# Fitting a minibinder to an acyl carrier protein

The acyl carrier protein from Paenibacillus poses a problem of mixed chemistry. Greasy side chains sit right beside charged ones on its helical surface, so a binder has to cover hydrocarbon without stranding a charge away from water.

The target sequence: MNQNNLSQDINIIRELISSLSEPSRSIDSITTELAIENDLGIDSLQFIRFILEAEERLNRNIFNVENIAEIVTVGDIFELIQK

The starting binder, a 94-residue miniprotein: SESERKVRKFRRRLIRDYRRKGGEITPAEIAELARELDDPEERRAAAYSLISRIRELGGDPEVADLLEERVKNQEKPSPELVVLAAMLFLKALQ

Here is the predicted structure of the unmutated complex.
Amino acid sequence: MNQNNLSQDINIIRELISSLSEPSRSIDSITTELAIENDLGIDSLQFIRFILEAEERLNRNIFNVENIAEIVTVGDIFELIQK
Amino acid sequence: SESERKVRKFRRRLIRDYRRKGGEITPAEIAELARELDDPEERRAAAYSLISRIRELGGDPEVADLLEERVKNQEKPSPELVVLAAMLFLKALQ
Repeated sequence: MNQNNLSQDINIIRELISSLSEPSRSIDSITTELAIENDLGIDSLQFIRFILEAEERLNRNIFNVENIAEIVTVGDIFELIQK
Repeated sequence: SESERKVRKFRRRLIRDYRRKGGEITPAEIAELARELDDPEERRAAAYSLISRIRELGGDPEVADLLEERVKNQEKPSPELVVLAAMLFLKALQ
């Protein structure tokens, strides 16, 4: 995976998080320490939507049973992308 | 059929454990229940069964459609699709 693809993947994740947040946030405000549910307001329904859309747009199967349960922050997602 | 039996058993146990735990079942616990669905076609059947129930319960149609399209398009549906379908189903039960 090259740097352009990683940057594009990160931007895709930030776009999805931005649009699914409650209240919505600008892409630039999506930082790694923010908690998916507690800080960004993405509940379990929106998180399922995020997983499905992310894998489709990234064309990658990065989510599995084990890591889905362990995602808490935006940074956790970015770590999965970099593997 | 044997596949239908396994799917019914999984769904029955899912609902039972969900209720026993006061609505606090984790994706990992759902995955453990789904362990017996070791044939990709059993996983596809389980996901379709759950999606059908989500629609009956008035669950989010857009997310159900996204999930169904993913289940339809995977040659060998993965265990995480069953887990996601179960999570959506339990949300619709609420």

Nothing here is measured: the structures are computed, and each effect comes from comparing modelled interfaces. Every mutant is built on the running best and judged against it, and mutations always refer to the binder. The starting design has no reliable predicted placement on the target.

## Binder helices 2 and 5

Is the p.Ala28Gly + p.Glu80Gln mutant predicted to bind better than the running best, worse, or the same?

Result: About the same. Trimming a methyl group from helix 2 and neutralizing an acid on helix 5 leave the binder without a clear placement. Neither mutation is kept.

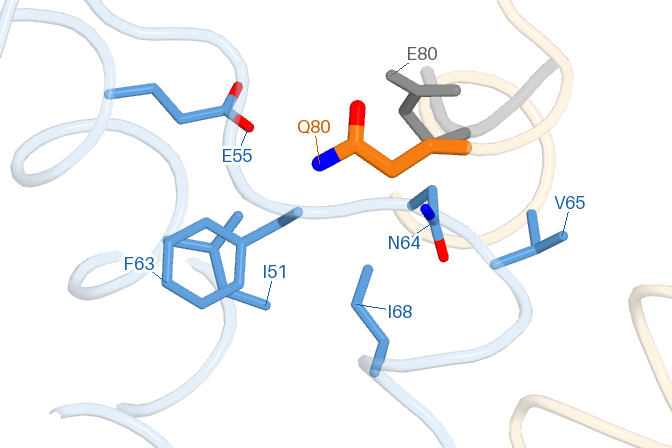
The p.Glu80Gln site near target Glu55, Phe63 and Asn64, with the old side chain gray, the new one orange and target residues blue. Throughout, dashed lines are the polar contacts of just the one model drawn; some don't hold up in repeat predictions, and the text doesn't count them.

What's the predicted binding outcome of p.Met87Val?

Result: A reduction. A long, flexible side chain on helix 5 becomes short and branched. Neither version docks convincingly, so contacts cannot explain the drop. Met87 stays.

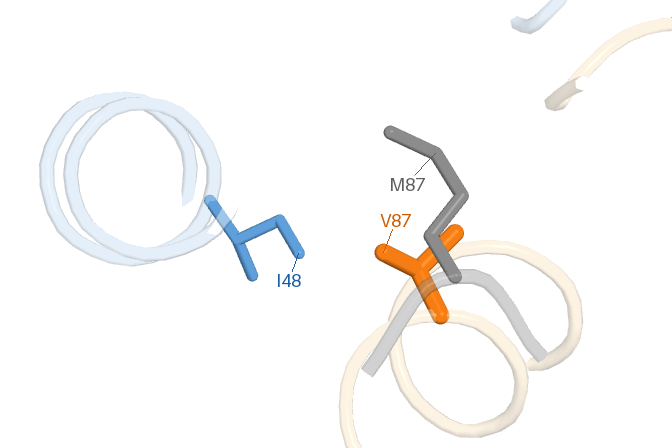
The p.Met87Val site beside target Ile48.

What does p.Glu80Arg do to the modelled strength of the complex?

Result: Nothing notable. Reversing this helix 5 charge might suit an acidic target, but the placement remains uncertain and the starting design stands.

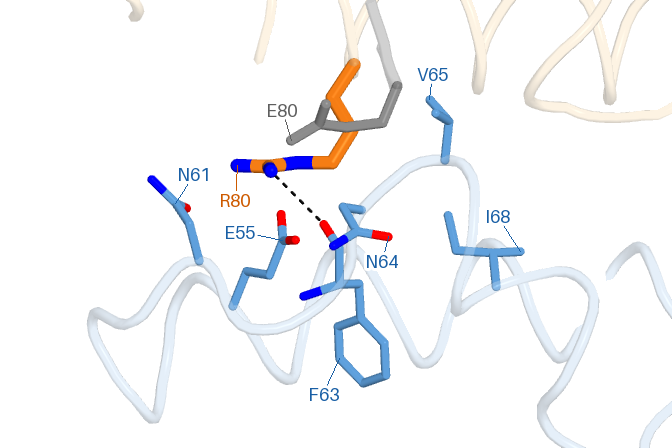
The p.Glu80Arg site near target Glu55, Asn61 and Phe63.

Is p.Lys91His predicted to improve on the running best?

Result: Yes, by a wide margin. The binder now settles into a definite position, with His91, on helix 5, resting against target Leu45. A compact, mostly neutral ring plausibly suits a leucine neighbor better than charged lysine does. This mutant becomes the running best.

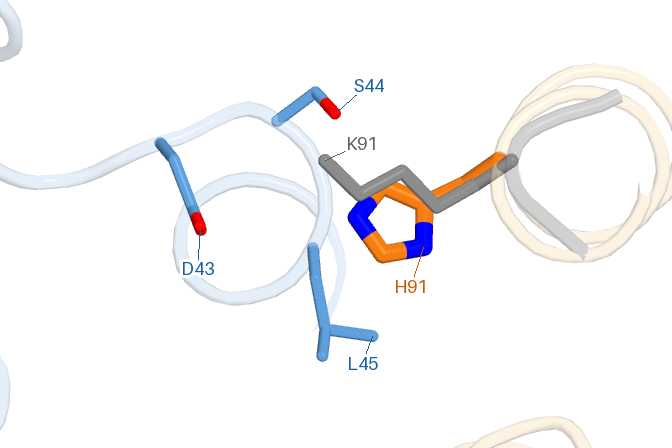
The p.Lys91His site with target Asp43, Ser44 and Leu45.

## The surface around target Ile48 and Leu52

Is p.Arg70Leu expected to bind better, worse, or the same?

Result: Far worse. Arg70, on binder helix 4, forms a salt bridge with target Glu55. Leucine cannot, and the model no longer places the binder reliably. The charge pair probably helps hold it in register, and Arg70 stays.

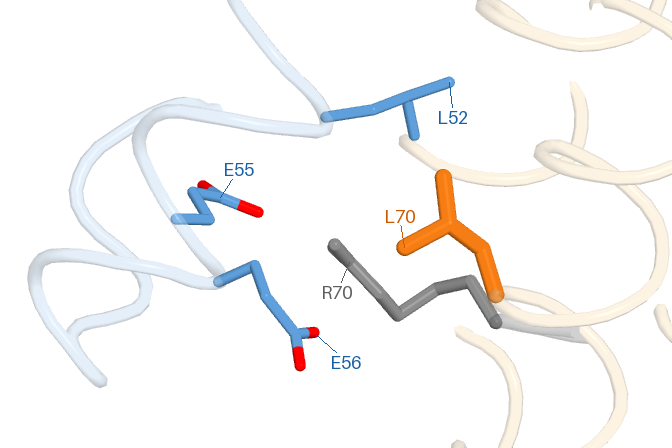
The p.Arg70Leu mutant laid onto the earlier design's pose, near target Leu52, Glu55 and Glu56.

What's the computed binding outcome of p.Leu84Ile?

Result: A reduction. On helix 5, Leu84 lies against target Ile51. Isoleucine meets target Leu52 instead, and binder Val63 loses touch with target Leu45. The two side chains are isomers, which points to shape as the cause. Leu84 stays.

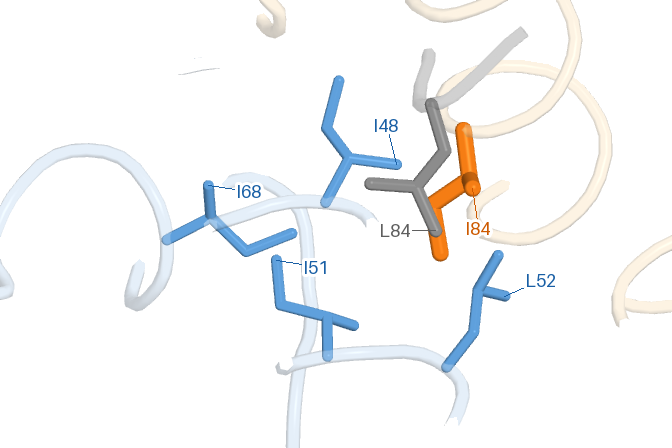
The p.Leu84Ile site among target Ile48, Ile51, Leu52 and Ile68.

What does p.Val63Met + p.Leu84Ile do to the predicted strength of the complex?

Result: Weakens it. On helix 4, Val63 covers target Leu45 and Arg49, whereas methionine covers Ile48 and Arg49. Binder Ile84 again shifts to target Leu52, and binder Asp60 leaves target Leu45. Since p.Leu84Ile is already unfavorable alone, methionine offers no rescue but cannot be assigned the blame. The pair is dropped.

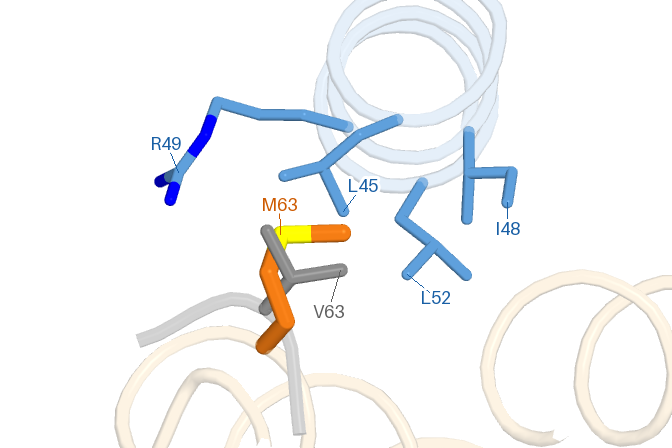
The p.Val63Met site with target Leu45, Ile48, Arg49 and Leu52.

Does the model favor p.Glu62Tyr + p.Met87Glu over the running best?

Result: No, it is a large step backward. Glu62, on binder helix 4, leans on target Arg49 and pairs with its charge, while binder Met87 lies against target Ile48. The mutant has no dependable placement and is discarded. Losing the salt bridge or putting an acid beside isoleucine could each be responsible.

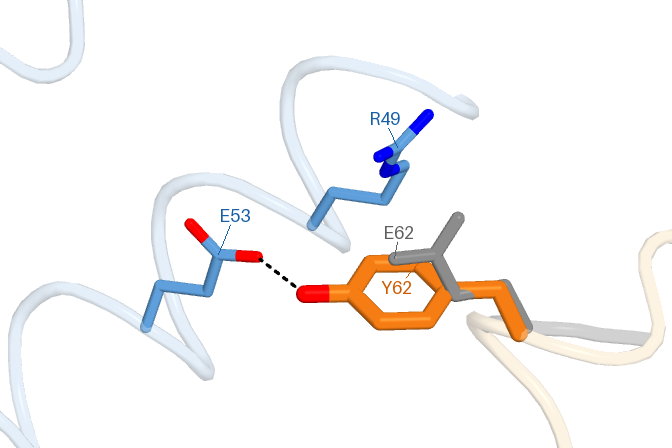
The p.Glu62Tyr site near target Arg49 and Glu53.

Is p.Leu84Met predicted to be better, worse, or the same?

Result: Worse. Methionine spreads across target Ile48, Ile51 and Leu52, where leucine meets Ile51. The wider reach brings no benefit, and the contacts do not say why. Leucine is retained.

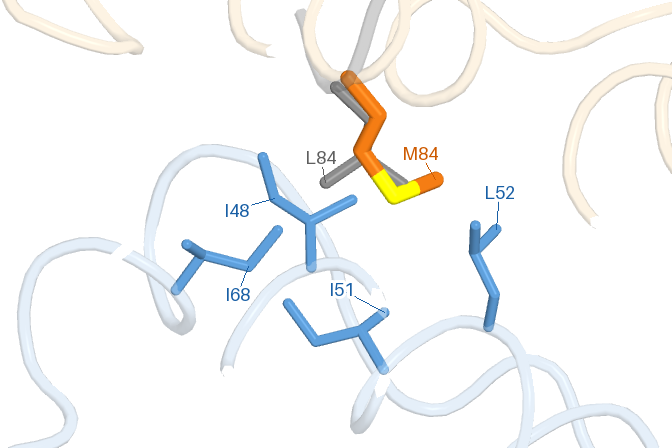
The p.Leu84Met site among target Ile48, Ile51, Leu52 and Ile68.

What's the expected binding outcome of p.Glu62Lys + p.Leu84Met?

Result: A large reduction. The binder loses its defined position, and the pair is dropped. Because p.Leu84Met alone keeps a placement, the extra damage points to binder Lys62, which probably replaces attraction to target Arg49 with repulsion.

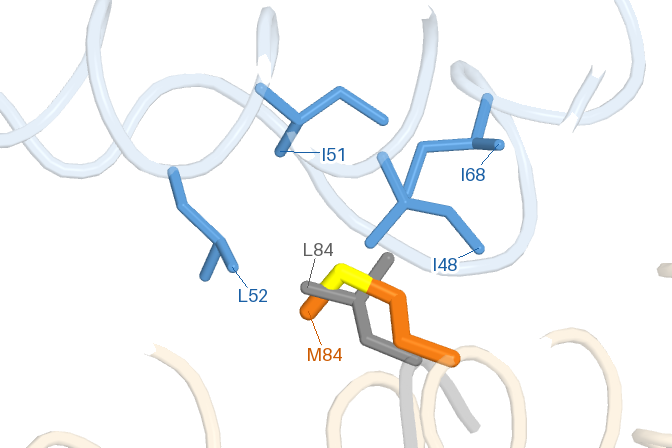
The p.Leu84Met site in this double mutant, with target Ile48, Ile51, Leu52 and Ile68.

What does p.Glu62Asn + p.Leu84Phe do to the complex's computed strength?

Result: Weakens it. Neutral Asn62 gives up the salt bridge to target Arg49 and finds no lasting partner. Phe84 adds target Ile48 to the Ile51 contact, but binder Asp60 and Val63 both come off target Leu45. The mutations' separate shares are unclear, and neither is kept.

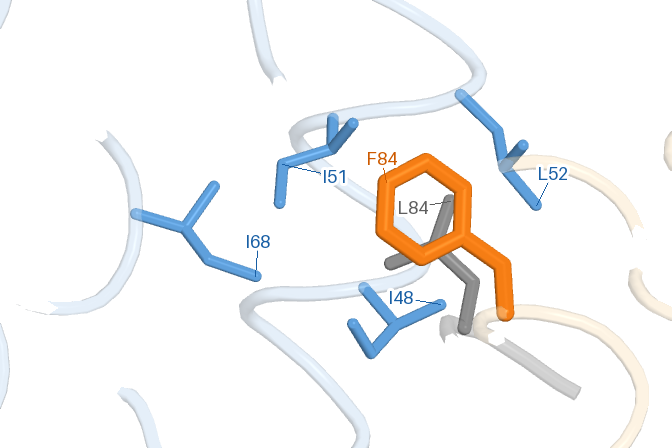
The p.Leu84Phe site among target Ile48, Ile51, Leu52 and Ile68.

## The target's loop and the neighboring helices

Is p.Pro27Tyr + p.Leu67Trp a predicted improvement?

Result: No, a large step backward. Pro27, on binder helix 2, rests on target Ile68 and Ala69, and Leu67, on binder helix 4, rests on target Leu52. With aromatic rings at both sites, no reliable placement survives. Crowding at either is plausible, and the running best stands.

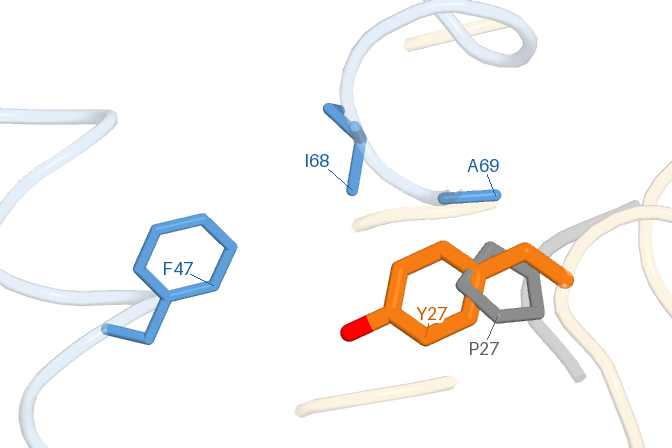
The p.Pro27Tyr site, with the mutant laid onto the earlier design's pose near target Phe47, Ile68 and Ala69.

Is p.Glu80Lys modelled as better, worse, or the same?

Result: Better. Binder Glu80 simply lies against target Asn64. Lysine forms a salt bridge with target Glu55, hydrogen-bonds to Asn61 and the backbone of Phe63, and nestles against Phe63 and Ile68. Its hydrocarbon stem and charged tip appear to suit this mixed site. Glutamine and arginine were tried here before the binder had a clear placement, so they are not fair comparisons. Lys80 joins His91 in the running best.

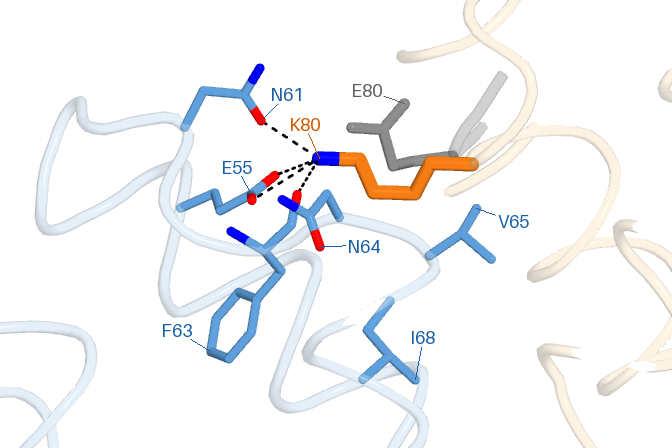
The p.Glu80Lys site with target Glu55, Asn61, Phe63 and Ile68.

What's the predicted binding outcome of p.Val63Trp?

Result: A large reduction. Binder Val63 now touches target Leu45, Ile48 and Arg49, and tryptophan adds Gln46. Binder Leu66 and Arg70 gain contact with target Leu52, and binder Leu84 with Ile48. However, binder Asp60 loses both target Leu45 and a salt bridge to Arg49, while binder Pro27 leaves target Ala69. The bulky ring seems to shift the whole interface, so valine stays.

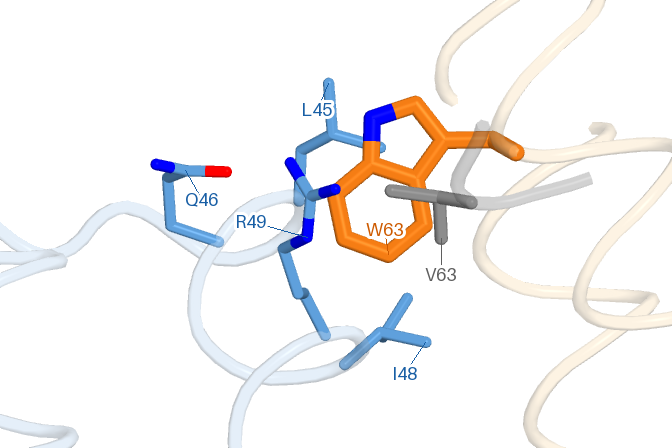
The p.Val63Trp site with target Leu45, Gln46, Ile48 and Arg49.

What does p.Arg20Lys + p.Pro27Ile do to the expected strength of the complex?

Result: Strengthens it. Position 20, on binder helix 1, has no stable target contact either way. Ile27 covers target Ile68 and Ala69, as proline does. Binder Leu84 moves from target Ile51 to Ile48 and Leu52, and binder Ala31 leaves target Val65. A subtle reseating may explain the gain, but neither mutation can be credited alone. Both enter the running best.

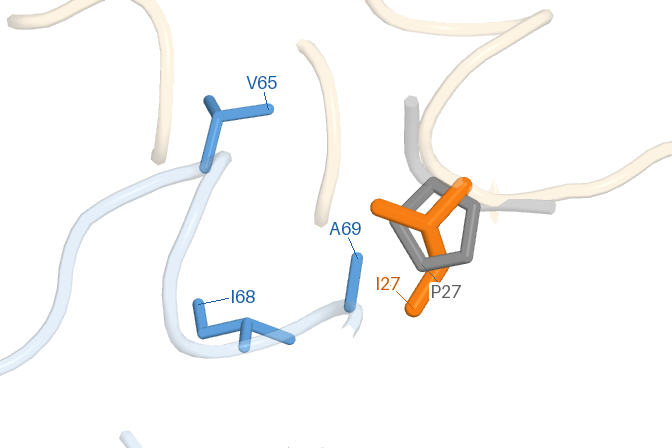
The p.Pro27Ile site with target Val65, Ile68 and Ala69.

## Binder helices 4 and 5

Is p.Val63Thr + p.Pro79Ala predicted to beat the running best?

Result: No, they are roughly equal. Threonine resembles valine in shape and keeps its contacts with target Leu45, Ile48 and Arg49. Position 79, on helix 5, only grazes target Val65 as either proline or alanine. Neither mutation is carried forward.

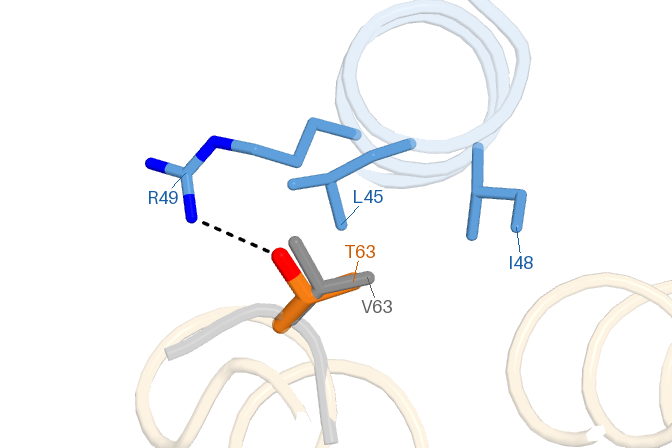
The p.Val63Thr site with target Leu45, Ile48 and Arg49.

Is p.Leu84Phe alone expected to bind better, worse, or the same?

Result: Worse. The ring keeps leucine's contacts with target Ile48 and Leu52 and adds Ile51 and Ile68. Binder Ala31 regains target Val65, but binder Ile27 lifts off target Ile68 and Ala69, and binder Asp60 off Leu45. Like isoleucine and methionine, phenylalanine seems to fit the overall interface less well than leucine, which stays.

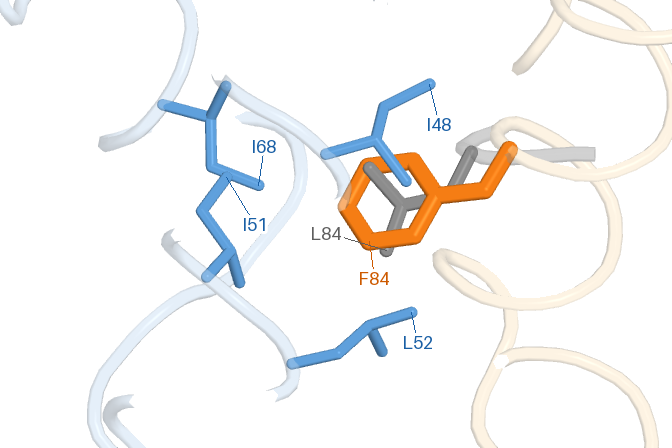
The p.Leu84Phe site among target Ile48, Ile51, Leu52 and Ile68.

What's the modelled binding outcome of p.Asn73Arg?

Result: No meaningful shift. Asn73, on binder helix 4, has no regular target partner, while arginine forms a salt bridge with target Glu56. That acid already pairs with binder Arg70 in the running best, so another partner may add little. The mutation is not kept.

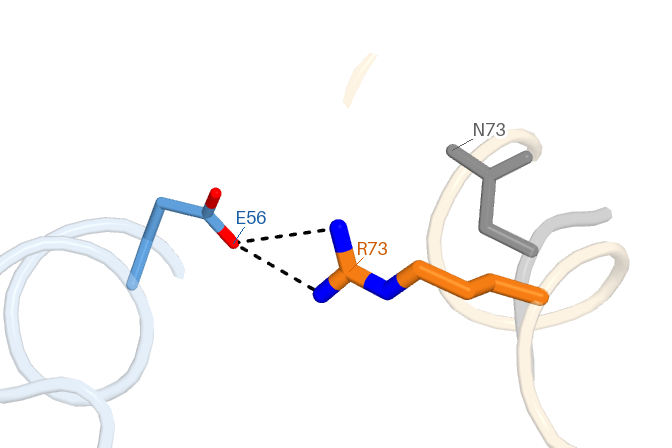
The p.Asn73Arg site beside target Glu56.

## What this target wants

The best design overall carries p.Arg20Lys + p.Pro27Ile + p.Glu80Lys + p.Lys91His. It is predicted to bind far better than the start, with a confidently modelled interface.

Its sequence: SESERKVRKFRRRLIRDYRKKGGEITIAEIAELARELDDPEERRAAAYSLISRIRELGGDPEVADLLEERVKNQEKPSPKLVVLAAMLFLHALQ

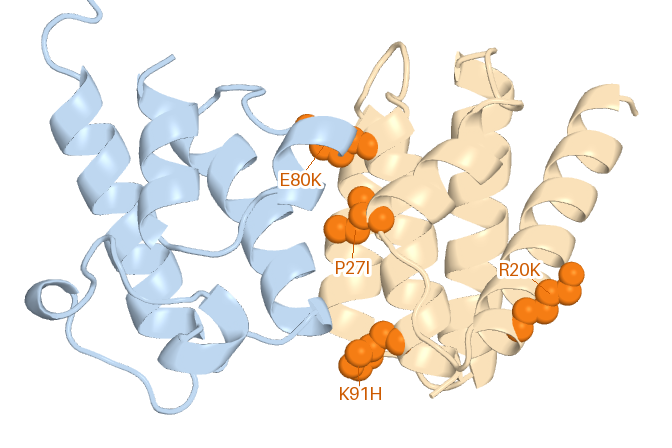
The final complex, with the target pale blue, the binder pale orange and side chains that differ from the start shown as orange spheres.

The predictions favor a core of moderately sized hydrophobic side chains. Binder Val63, Leu67, Leu84, Met87 and Leu88 together cover target Leu45, Ile48 and Leu52, while binder His91 and Asp60 also rest on Leu45. Binder Ile27 covers target Ile68 and Ala69, and binder Val83 meets target Val65. Position 91 prefers histidine to lysine, position 84 prefers leucine to every alternative tried, and position 63 suits a small branched side chain.

Around that core, they favor matched charges: binder Glu62 for target Arg49, binder Arg70 for target Glu56 and the Leu52 backbone, and binder Lys80 for target Glu55 and the adjoining loop.

They discourage removing the charge at binder position 70, reversing it at 62, or putting bulky rings at 63 or 84. A mutation that gains contacts locally can still weaken predicted binding, apparently by unseating the rest of the interface.